# Shaping a nanobody against a DUF3791 protein

The target is a DUF3791 domain-containing protein from Coriobacteriia, and the sequence used here may be a single domain of it. Its binding site is mostly helical, with hydrophobic side chains lying among acidic and basic ones.

Target sequence: MGFLTGWCNEQTGCEGDYMAQSKNDAIFFVVWLLNHVAREWGKSTAETYRLLESVDIVSGYLYPSYDVLHAMGREALVEDVTLLARKRGLSV

Starting nanobody (VHH): AVQLQASGGGFVQPGGSLRLSCAASGFTFTIFLSGWFRQAPGKEREFVSYIRDSGDLTYYADSVKGRFTISRDNSKNTVYLQMNSLRAEDTATYYCAKVLERDSGGYNSYKSYWGQGTQVTVSS

Modelled complex:
């Protein structure tokens, strides 16, 4: 097992590089959320990803805020992402 | 440094009320959202409630709907959780968390923070 670089801190959130295990957890969370958002929007997961990333939501919001967001409930997350997408100009 | 201070916990009998507060300091950013979470001994942390700083969206976990109310005072960078009709199963350490946003010349950037917990004990 390789040595992990970077750590998440419960009090300060995630700084710098994620640990390899923590990065995999964040990727799993994002994929899981994209599937639920896609179902809500009536779109494919691939199209949903492209839409959200066109307004910088996946890399600019979901990953940097993972520590708080993954603790939220599914329905709250889907609505949160949908509202941010609309605020950034997407017709969803 | 950014600090989140959760307070207002205590001991209360079933049916009673408490009001939790979470004040944020140590930053020049804007608060984007605030959330309340709780963790009882031997259980996973669970979502309780969330509010956008704009105030146009709130959510509650099913277990607390109708009993808890989240609100905010943006002038104090503080979010509140009014807990009414408390039950023994509401006993937990309550944590607040916030996502802050910063204007970065393009889309805003975000960073999340957790506060220290405050204990709520509901027992006769």
């Amino acid at each position: 097992m390789g040595f992990l670089t970077g750590w998440c801190n419960e009090q300060t959130g995630c700084e710098g590089d994620y640990m390899a295990q923590s990065k995999n957890d964040a990727i799993f969370f994002v994929v899981w959320l994209l599937n639920h958002v896609a179902r809500e929007w009536g779109k494919s997961t691939a199209e949903t990803y492209r839409l959200l990333e066109s307004v910088d939501i996946v890399s600019g919001y979901l990953y940097p805020s993972y520590d708080v967001l993954h603790a939220m409930g599914r329905e709250a997350l889907v609505e949160d992402v949908t509202l941010l997408a609309r605020k950034r100009g997407l017709s969803v | 440094a950014v600090q989140l201070q959760a307070s207002g916990g205590g001991f209360v009998q079933p049916g009673g009320s408490l009001r939790l507060s979470c004040a944020a300091s140590g930053f020049t950013f804007t608060i984007f959202l605030s959330g309340w979470f709780r963790q009882a001994p031997g259980k996973e942390r669970e979502f309780v409630s969330y509010i956008r700083d704009s105030g146009d969206l709130t959510y509650y976990a099913d277990s607390v709907k109708g009993r808890f109310t989240i609100s905010r005072d943006n002038s104090k960078n503080t979010v509140y959780l009014q807990m009414n009709s408390l039950r023994a199963e509401d006993t937990a350490t309550y944590y607040c968390a916030k996502v802050l946003e910063r204007d970065s010349g393009g889309y805003n950037s975000y960073k999340s923070y957790w506060g220290q917990g405050t204990q709520v004990t509901v027992s006769s």

All structures and outcomes here are a model's predictions, and none has been measured in the laboratory. Residues are numbered sequentially along each chain, without an antibody numbering scheme. Each mutant is made from the best design so far, and its swaps are kept only if it ranks higher.

## 1. I31F + Y107S

What happens when CDR1 gains a ring and CDR3 loses one? The binder's I31 has no stable contact with the target, while its Y107 rests against target V55, D56 and R88.

The mutant ranks lower than the start. Neither new residue makes a lasting contact, and the binder shifts, bringing its F37 against target V68. Losing the tyrosine's packing is a plausible cause, though I31F may contribute.

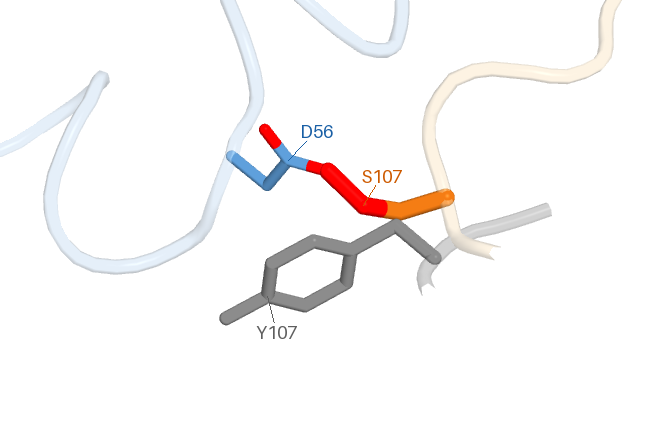
Y107S near target D56, with the old side chain in gray, the new one in orange and the target in blue. Only one of the repeated predictions is pictured each time, with dashes for its possible hydrogen bonds; only those that persist from model to model count as bonds in the text.

## 2. R52T + Y110W

How does a shorter CDR2 side chain combine with a larger CDR3 ring? Binder R52 forms a salt bridge with target D80 and a hydrogen bond to its backbone. Binder Y110 lies against target Y61 and hydrogen-bonds to R88.

The predicted effect is strongly negative, and the binder cannot be placed reliably. Threonine lacks arginine's charge and reach, and tryptophan lacks tyrosine's hydroxyl, so either swap could remove a polar anchor.

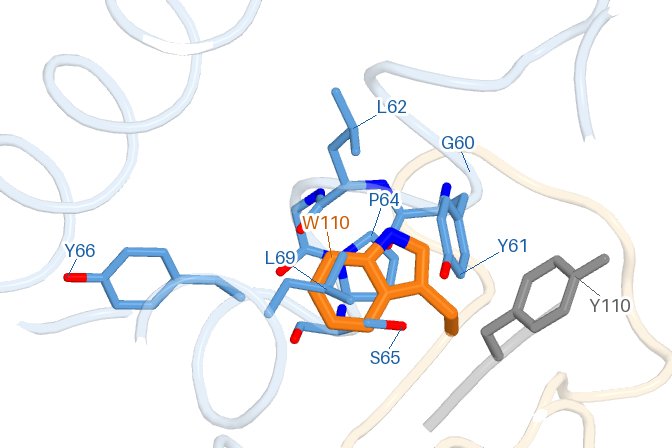
Y110W overlaid on the earlier pose, near target G60, Y61, P64 and S65.

## 3. L33Y + A97L

What does extra bulk do near the middle of the site? L33 in CDR1 grazes target Y61, L69 and D80, and A97 in CDR3 sits against target V68.

This mutant ranks far lower. There is no dependable complex to inspect, but both replacements are larger, and either might crowd the interface or disturb the nanobody's own packing.

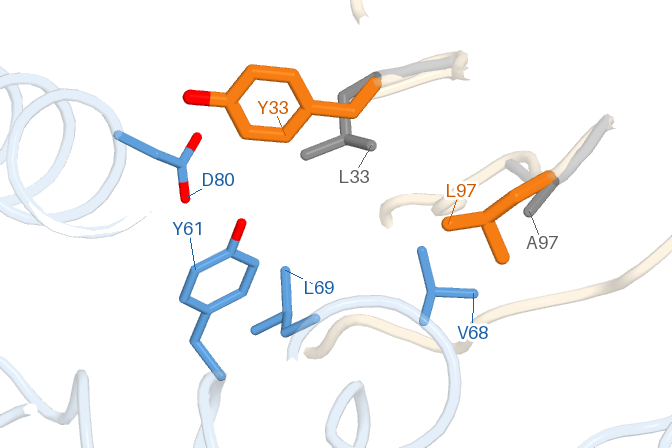
L33Y + A97L overlaid on the earlier pose, with target Y61, V68, L69 and D80.

## 4. R52V + Y59R

What if CDR2 carries its arginine at another position? Binder R52 pairs with target D80, while binder Y59 lies along target E75, A76 and E79, hydrogen-bonding to E79.

The pair ranks lower, and its binding geometry is uncertain. An arginine near glutamates is chemically reasonable, but any attraction apparently fails to make up for the original salt bridge and the tyrosine's broad contact.

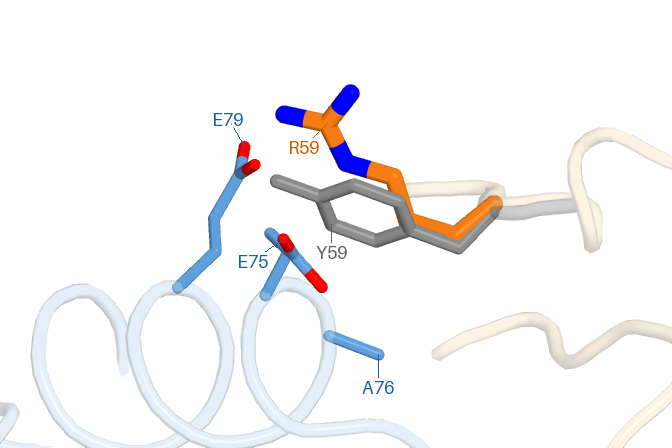
Y59R superimposed on the earlier pose, beside target E75, A76 and E79.

## 5. Y110I

How does isoleucine compare with the binder tyrosine that meets target Y61 and hydrogen-bonds to R88?

It ranks far lower, with no trustworthy placement on the target. Because this swap comes alone, the loss belongs to position 110. Hydrophobicity seems insufficient here, and the flat ring, its hydroxyl or both probably matter.

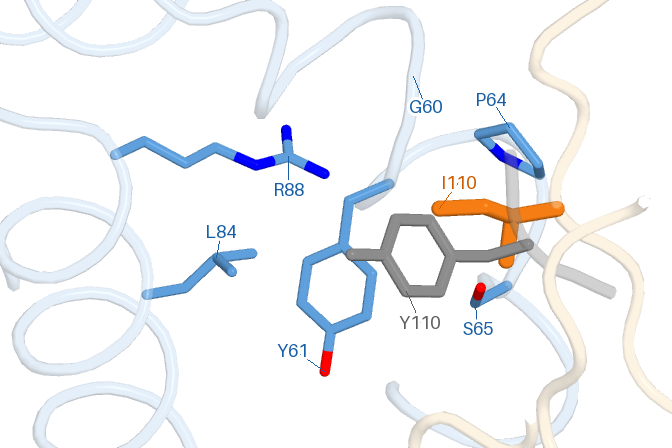
Y110I among target residues including Y61, L84 and R88.

## 6. R52Y + K111R

What follows when one arginine leaves CDR2 and another enters CDR3? Binder R52 holds target D80, whereas binder K111 only brushes target P64 and S65.

The predicted effect is large and negative, and no clear binding mode emerges. K111R preserves the charge at a marginal contact, so suspicion falls mainly on R52Y, since tyrosine cannot form the salt bridge. Neither swap is tested alone.

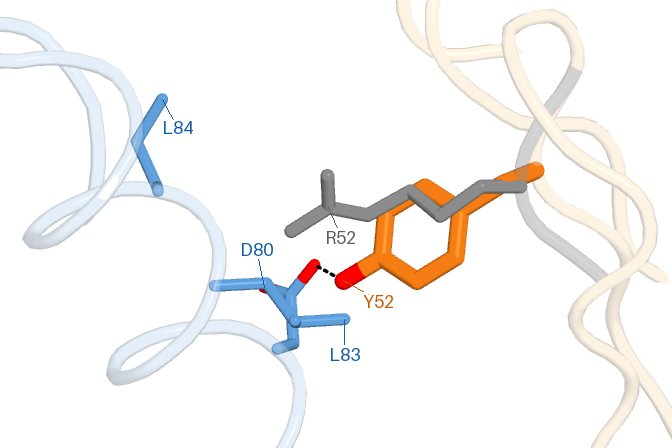
R52Y beside target D80, L83 and L84.

## 7. Y59L + S112D

How does the site respond to a leucine in CDR2 and an aspartate in CDR3? Binder Y59 covers target E75, A76 and E79, and binder S112 tucks against target S65 and V68.

The mutant ranks much lower, and its contacts cannot be assigned with confidence. Leucine cannot supply the hydrogen bond to target E79, while aspartate may push a charge into a snug, partly hydrophobic spot.

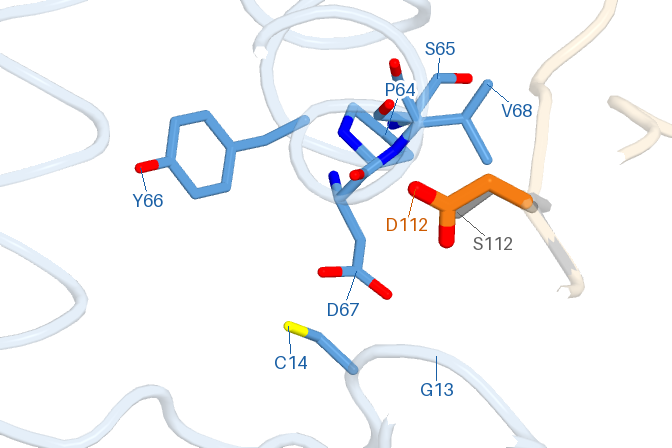
S112D overlaid on the earlier pose, near target S65, D67 and V68.

## 8. L57S

What happens when a small polar residue replaces the CDR2 leucine that leans on target E79 and L83?

The mutant ranks higher and becomes the best design so far. S57 only skims those residues, but binder Y59 gains a hydrogen bond to target E75, and binder F37 now meets target V68. The smaller side chain may let its neighbours settle more favorably, and serine may be more comfortable beside a glutamate.

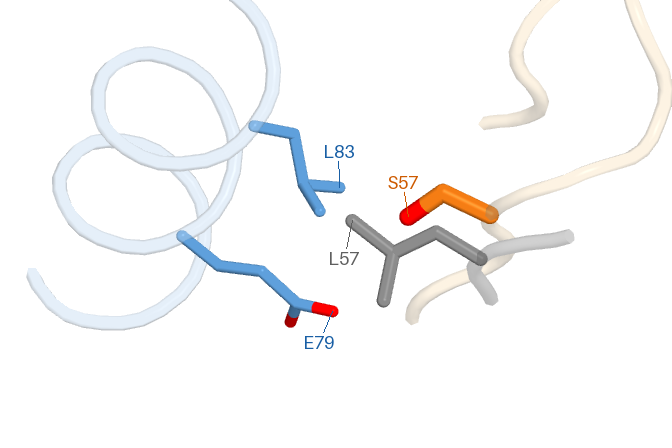
L57S next to target E79 and L83.

## 9. Y107N + Y113R

With S57 in place, what comes of exchanging two CDR3 tyrosines for more polar residues? Y107 contacts target V55, D56 and R88, and Y113 lightly touches target V68.

The predicted effect is negative. N107 keeps only a faint contact with D56, R113 still just reaches V68, and binder S112 loses its packing against target S65. As with Y107S, a short side chain probably covers this patch less well, although each case includes a second swap.

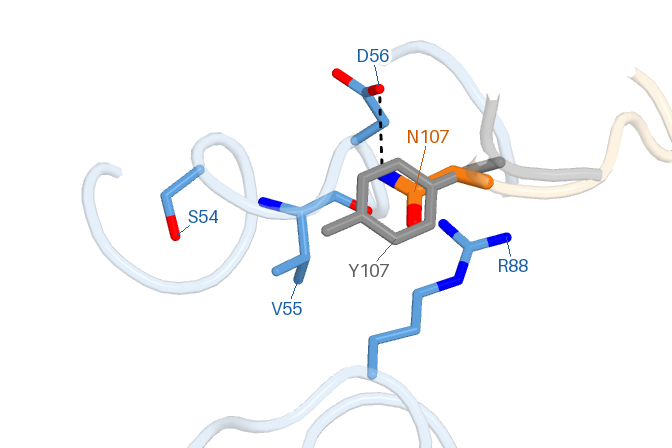
Y107N with target S54, V55, D56 and R88.

## 10. K98M + Y110W

What if CDR3 loses a charge and takes on a larger ring? Binder K98 scarcely reaches target V68, while binder Y110 engages target Y61 and R88.

This combination ranks far lower and yields no reliable complex. Y110W has now fared badly with different partners, which suggests that tryptophan's shape or missing hydroxyl is a problem. An added cost from K98M remains possible.

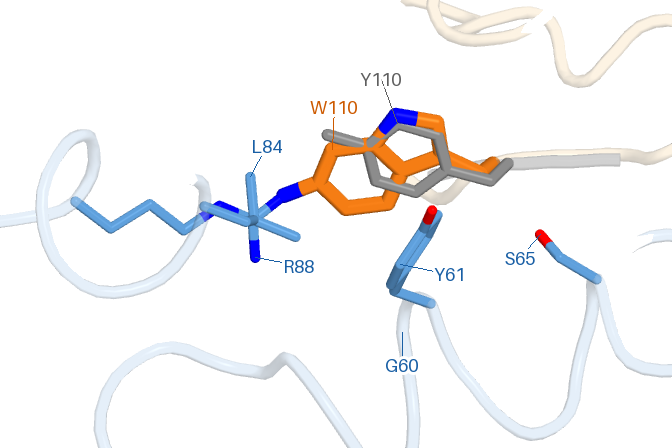
Y110W with target G60, Y61, S65, L84 and R88.

## 11. R52Y + N108D

How does the binder fare with a positive charge removed and a negative one added? Its R52 bridges to target D80, and its N108 makes glancing contact with target G60 and R88.

It ranks much lower, with its position on the target unresolved. Aspartate could in principle attract R88, but nothing here shows such a pairing. The missing salt bridge to D80 is again the simplest explanation.

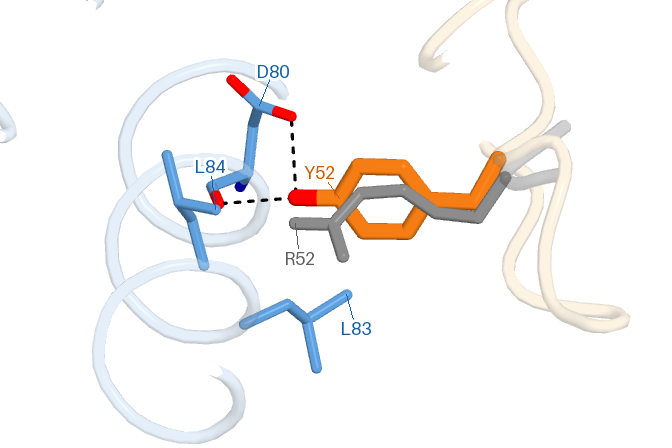
R52Y and the target residues D80, L83 and L84.

## 12. S54D + N108Y

What do an acid in CDR2 and a ring in CDR3 change? Binder S54 has no persistent target contact, and binder N108 only grazes target G60 and R88.

The predicted effect is strongly positive, and both swaps join L57S in the best design so far. D54 makes no stable contact, but Y108 lies against target R88, while binder Y107 lets go of V55, D56 and R88. Binder Y50 now presses on target D80 and hydrogen-bonds to its backbone, and binder R52 reaches target L83.

An aromatic face suits arginine's flat, charged end, making N108Y the likelier contributor. An indirect effect of S54D on CDR2 cannot be excluded.

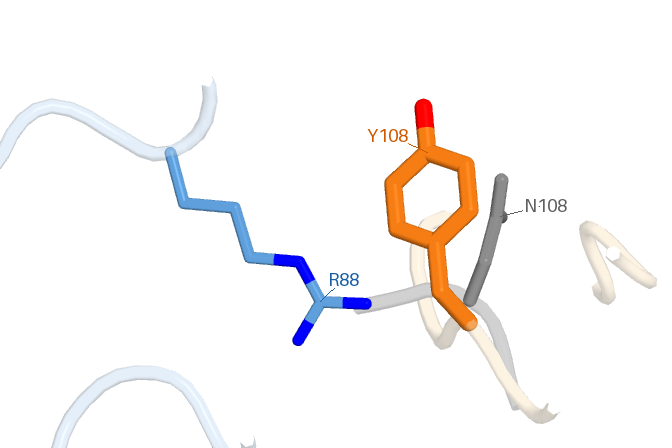
N108Y beside target R88.

## 13. S57V + Y110R

What results from a valine in CDR2 and an arginine in CDR3? Binder S57 now just brushes target L83, and binder Y110 rests on target Y61 and R88, hydrogen-bonding to the latter.

The mutant ranks far lower. V57 has no lasting contact, and R110 hydrogen-bonds to the backbone of target G60 but sits close to the positive R88. The binder shifts: its Y50 leaves target A76 and bonds to D80's side chain instead of its backbone, and its R52 leaves target L83. Charge repulsion and the missing ring probably account for much of the loss.

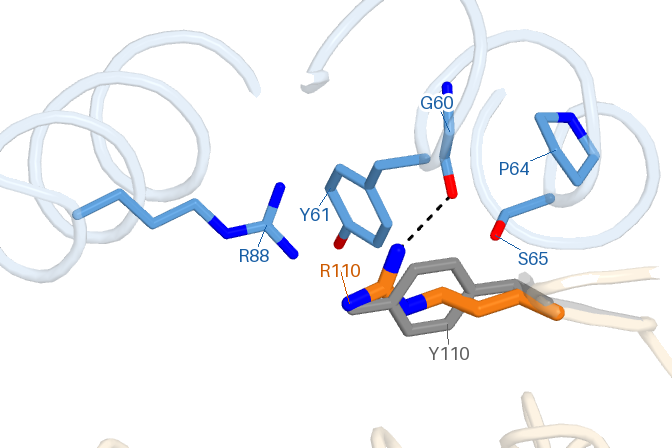
Y110R near target G60, Y61 and R88, with the old binder overlaid on the new pose.

## 14. S112V

How does valine compare with the binder serine nestled against target S65 and V68?

The predicted effect is sharply negative, leaving no credible bound arrangement. Although V68 offers a hydrophobic neighbour, a branched side chain may be too wide here, or serine's polarity may matter. Either reading fits the earlier S112D result if a charge is also unwelcome.

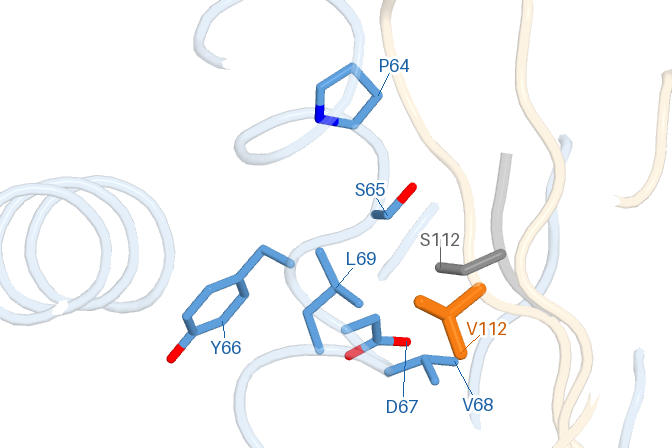
S112V superimposed on the earlier pose, beside target residues P64 through L69.

## 15. F32Y + S112R

What happens when CDR1 gains a hydroxyl and CDR3 a long, charged side chain? Binder F32 sits against target Y61 and L84, and binder S112 against target S65 and V68.

The pair ranks far lower and cannot be positioned with confidence. Given the result for valine alone, crowding by the much larger arginine is a likely cause. The separate effect of F32Y cannot be read from this mutant.

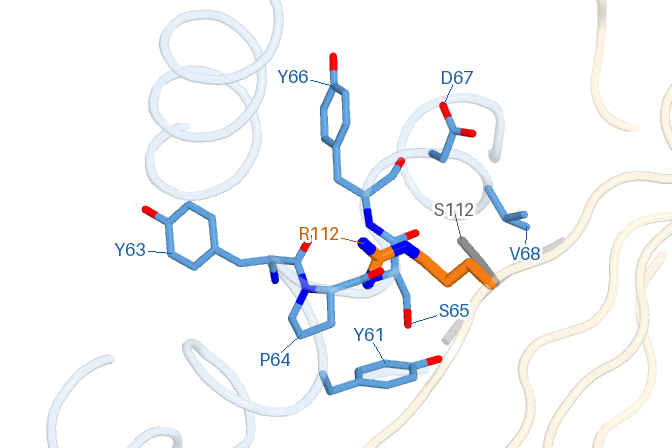
S112R overlaid on the earlier pose, near target P64, S65, D67 and V68.

## 16. Y59V + Y110W

What if one interface tyrosine shrinks while another grows? Binder Y59 spans target E75, A76 and E79, and binder Y110 contacts target Y61 and R88.

The predicted effect is heavily negative, with no dependable picture of the interface. Valine probably covers less of the helix than tyrosine does, but Y110W could explain the drop by itself, since every mutant carrying it ranks far lower.

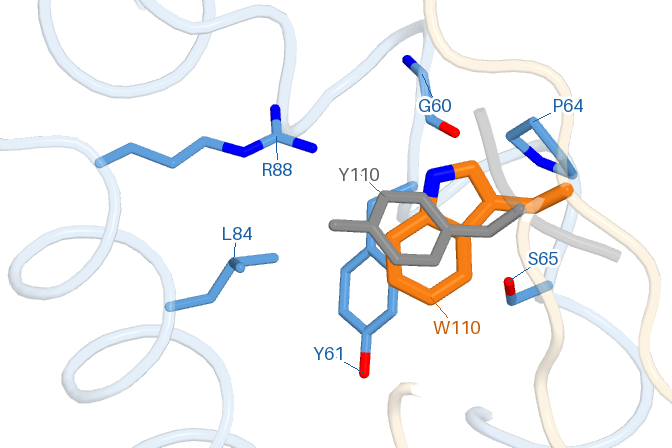
Y110W superimposed on the earlier pose, near target Y61, L84 and R88.

## 17. F32Y + V99I

What do an extra hydroxyl in CDR1 and an extra carbon in CDR3 do? Binder F32 touches target Y61 and L84, and binder V99 touches target S65 and V68.

The mutant ranks higher, and both swaps are kept. Y32 retains the ring's packing and adds a hydrogen bond to target D80. I99 keeps valine's contacts and extends to target Y61 and L69. Elsewhere, binder Y107 regains target D56, and binder R52 loses a contact with target L84.

Either swap could help by building on an existing fit. The result also points to S112R as the main liability in mutant 15.

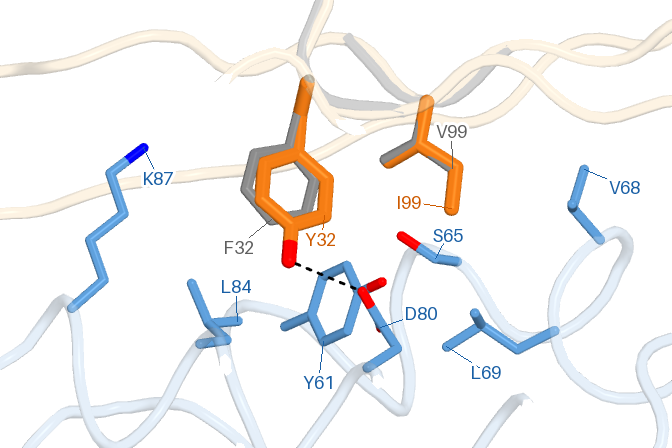
F32Y + V99I among target Y61, S65, V68, L69, D80 and L84.

## The best design overall

The top design carries F32Y + S54D + L57S + V99I + N108Y. It ranks far higher than the start, and its interface is predicted with confidence.

Final sequence: AVQLQASGGGFVQPGGSLRLSCAASGFTFTIYLSGWFRQAPGKEREFVSYIRDDGDSTYYADSVKGRFTISRDNSKNTVYLQMNSLRAEDTATYYCAKILERDSGGYYSYKSYWGQGTQVTVSS

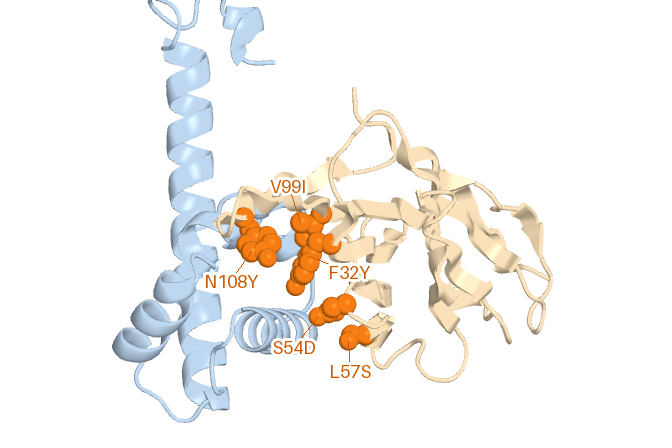
The whole final complex, with the target in pale blue, the binder in pale orange and side chains that differ from the start as orange spheres.

## What does this target want from a binder?

The predictions favor polar anchors surrounded by aromatic packing. Target D80 takes a salt bridge from binder R52 and hydrogen bonds from binder Y32 and Y50. Target Y61 and R88 favor a tyrosine at binder position 110, with binder Y108 also covering R88 and Y107 reaching D56.

Across target V68, L69, A71 and M72, the modelled interface uses hydrophobic side chains: binder A97 and I99, plus the framework's F37, F47 and W114, a trio no mutant varies. Binder Y59 lays its ring along target E75, A76 and E79, and a small serine is favored at binder positions 57 and 112.

The clearest things to avoid are replacing binder Y110 and enlarging S112, each supported by a single swap. Paired swaps also argue against removing binder R52 or Y59, shortening Y107, enlarging positions 33 and 97 together, or placing a positive charge beside target R88.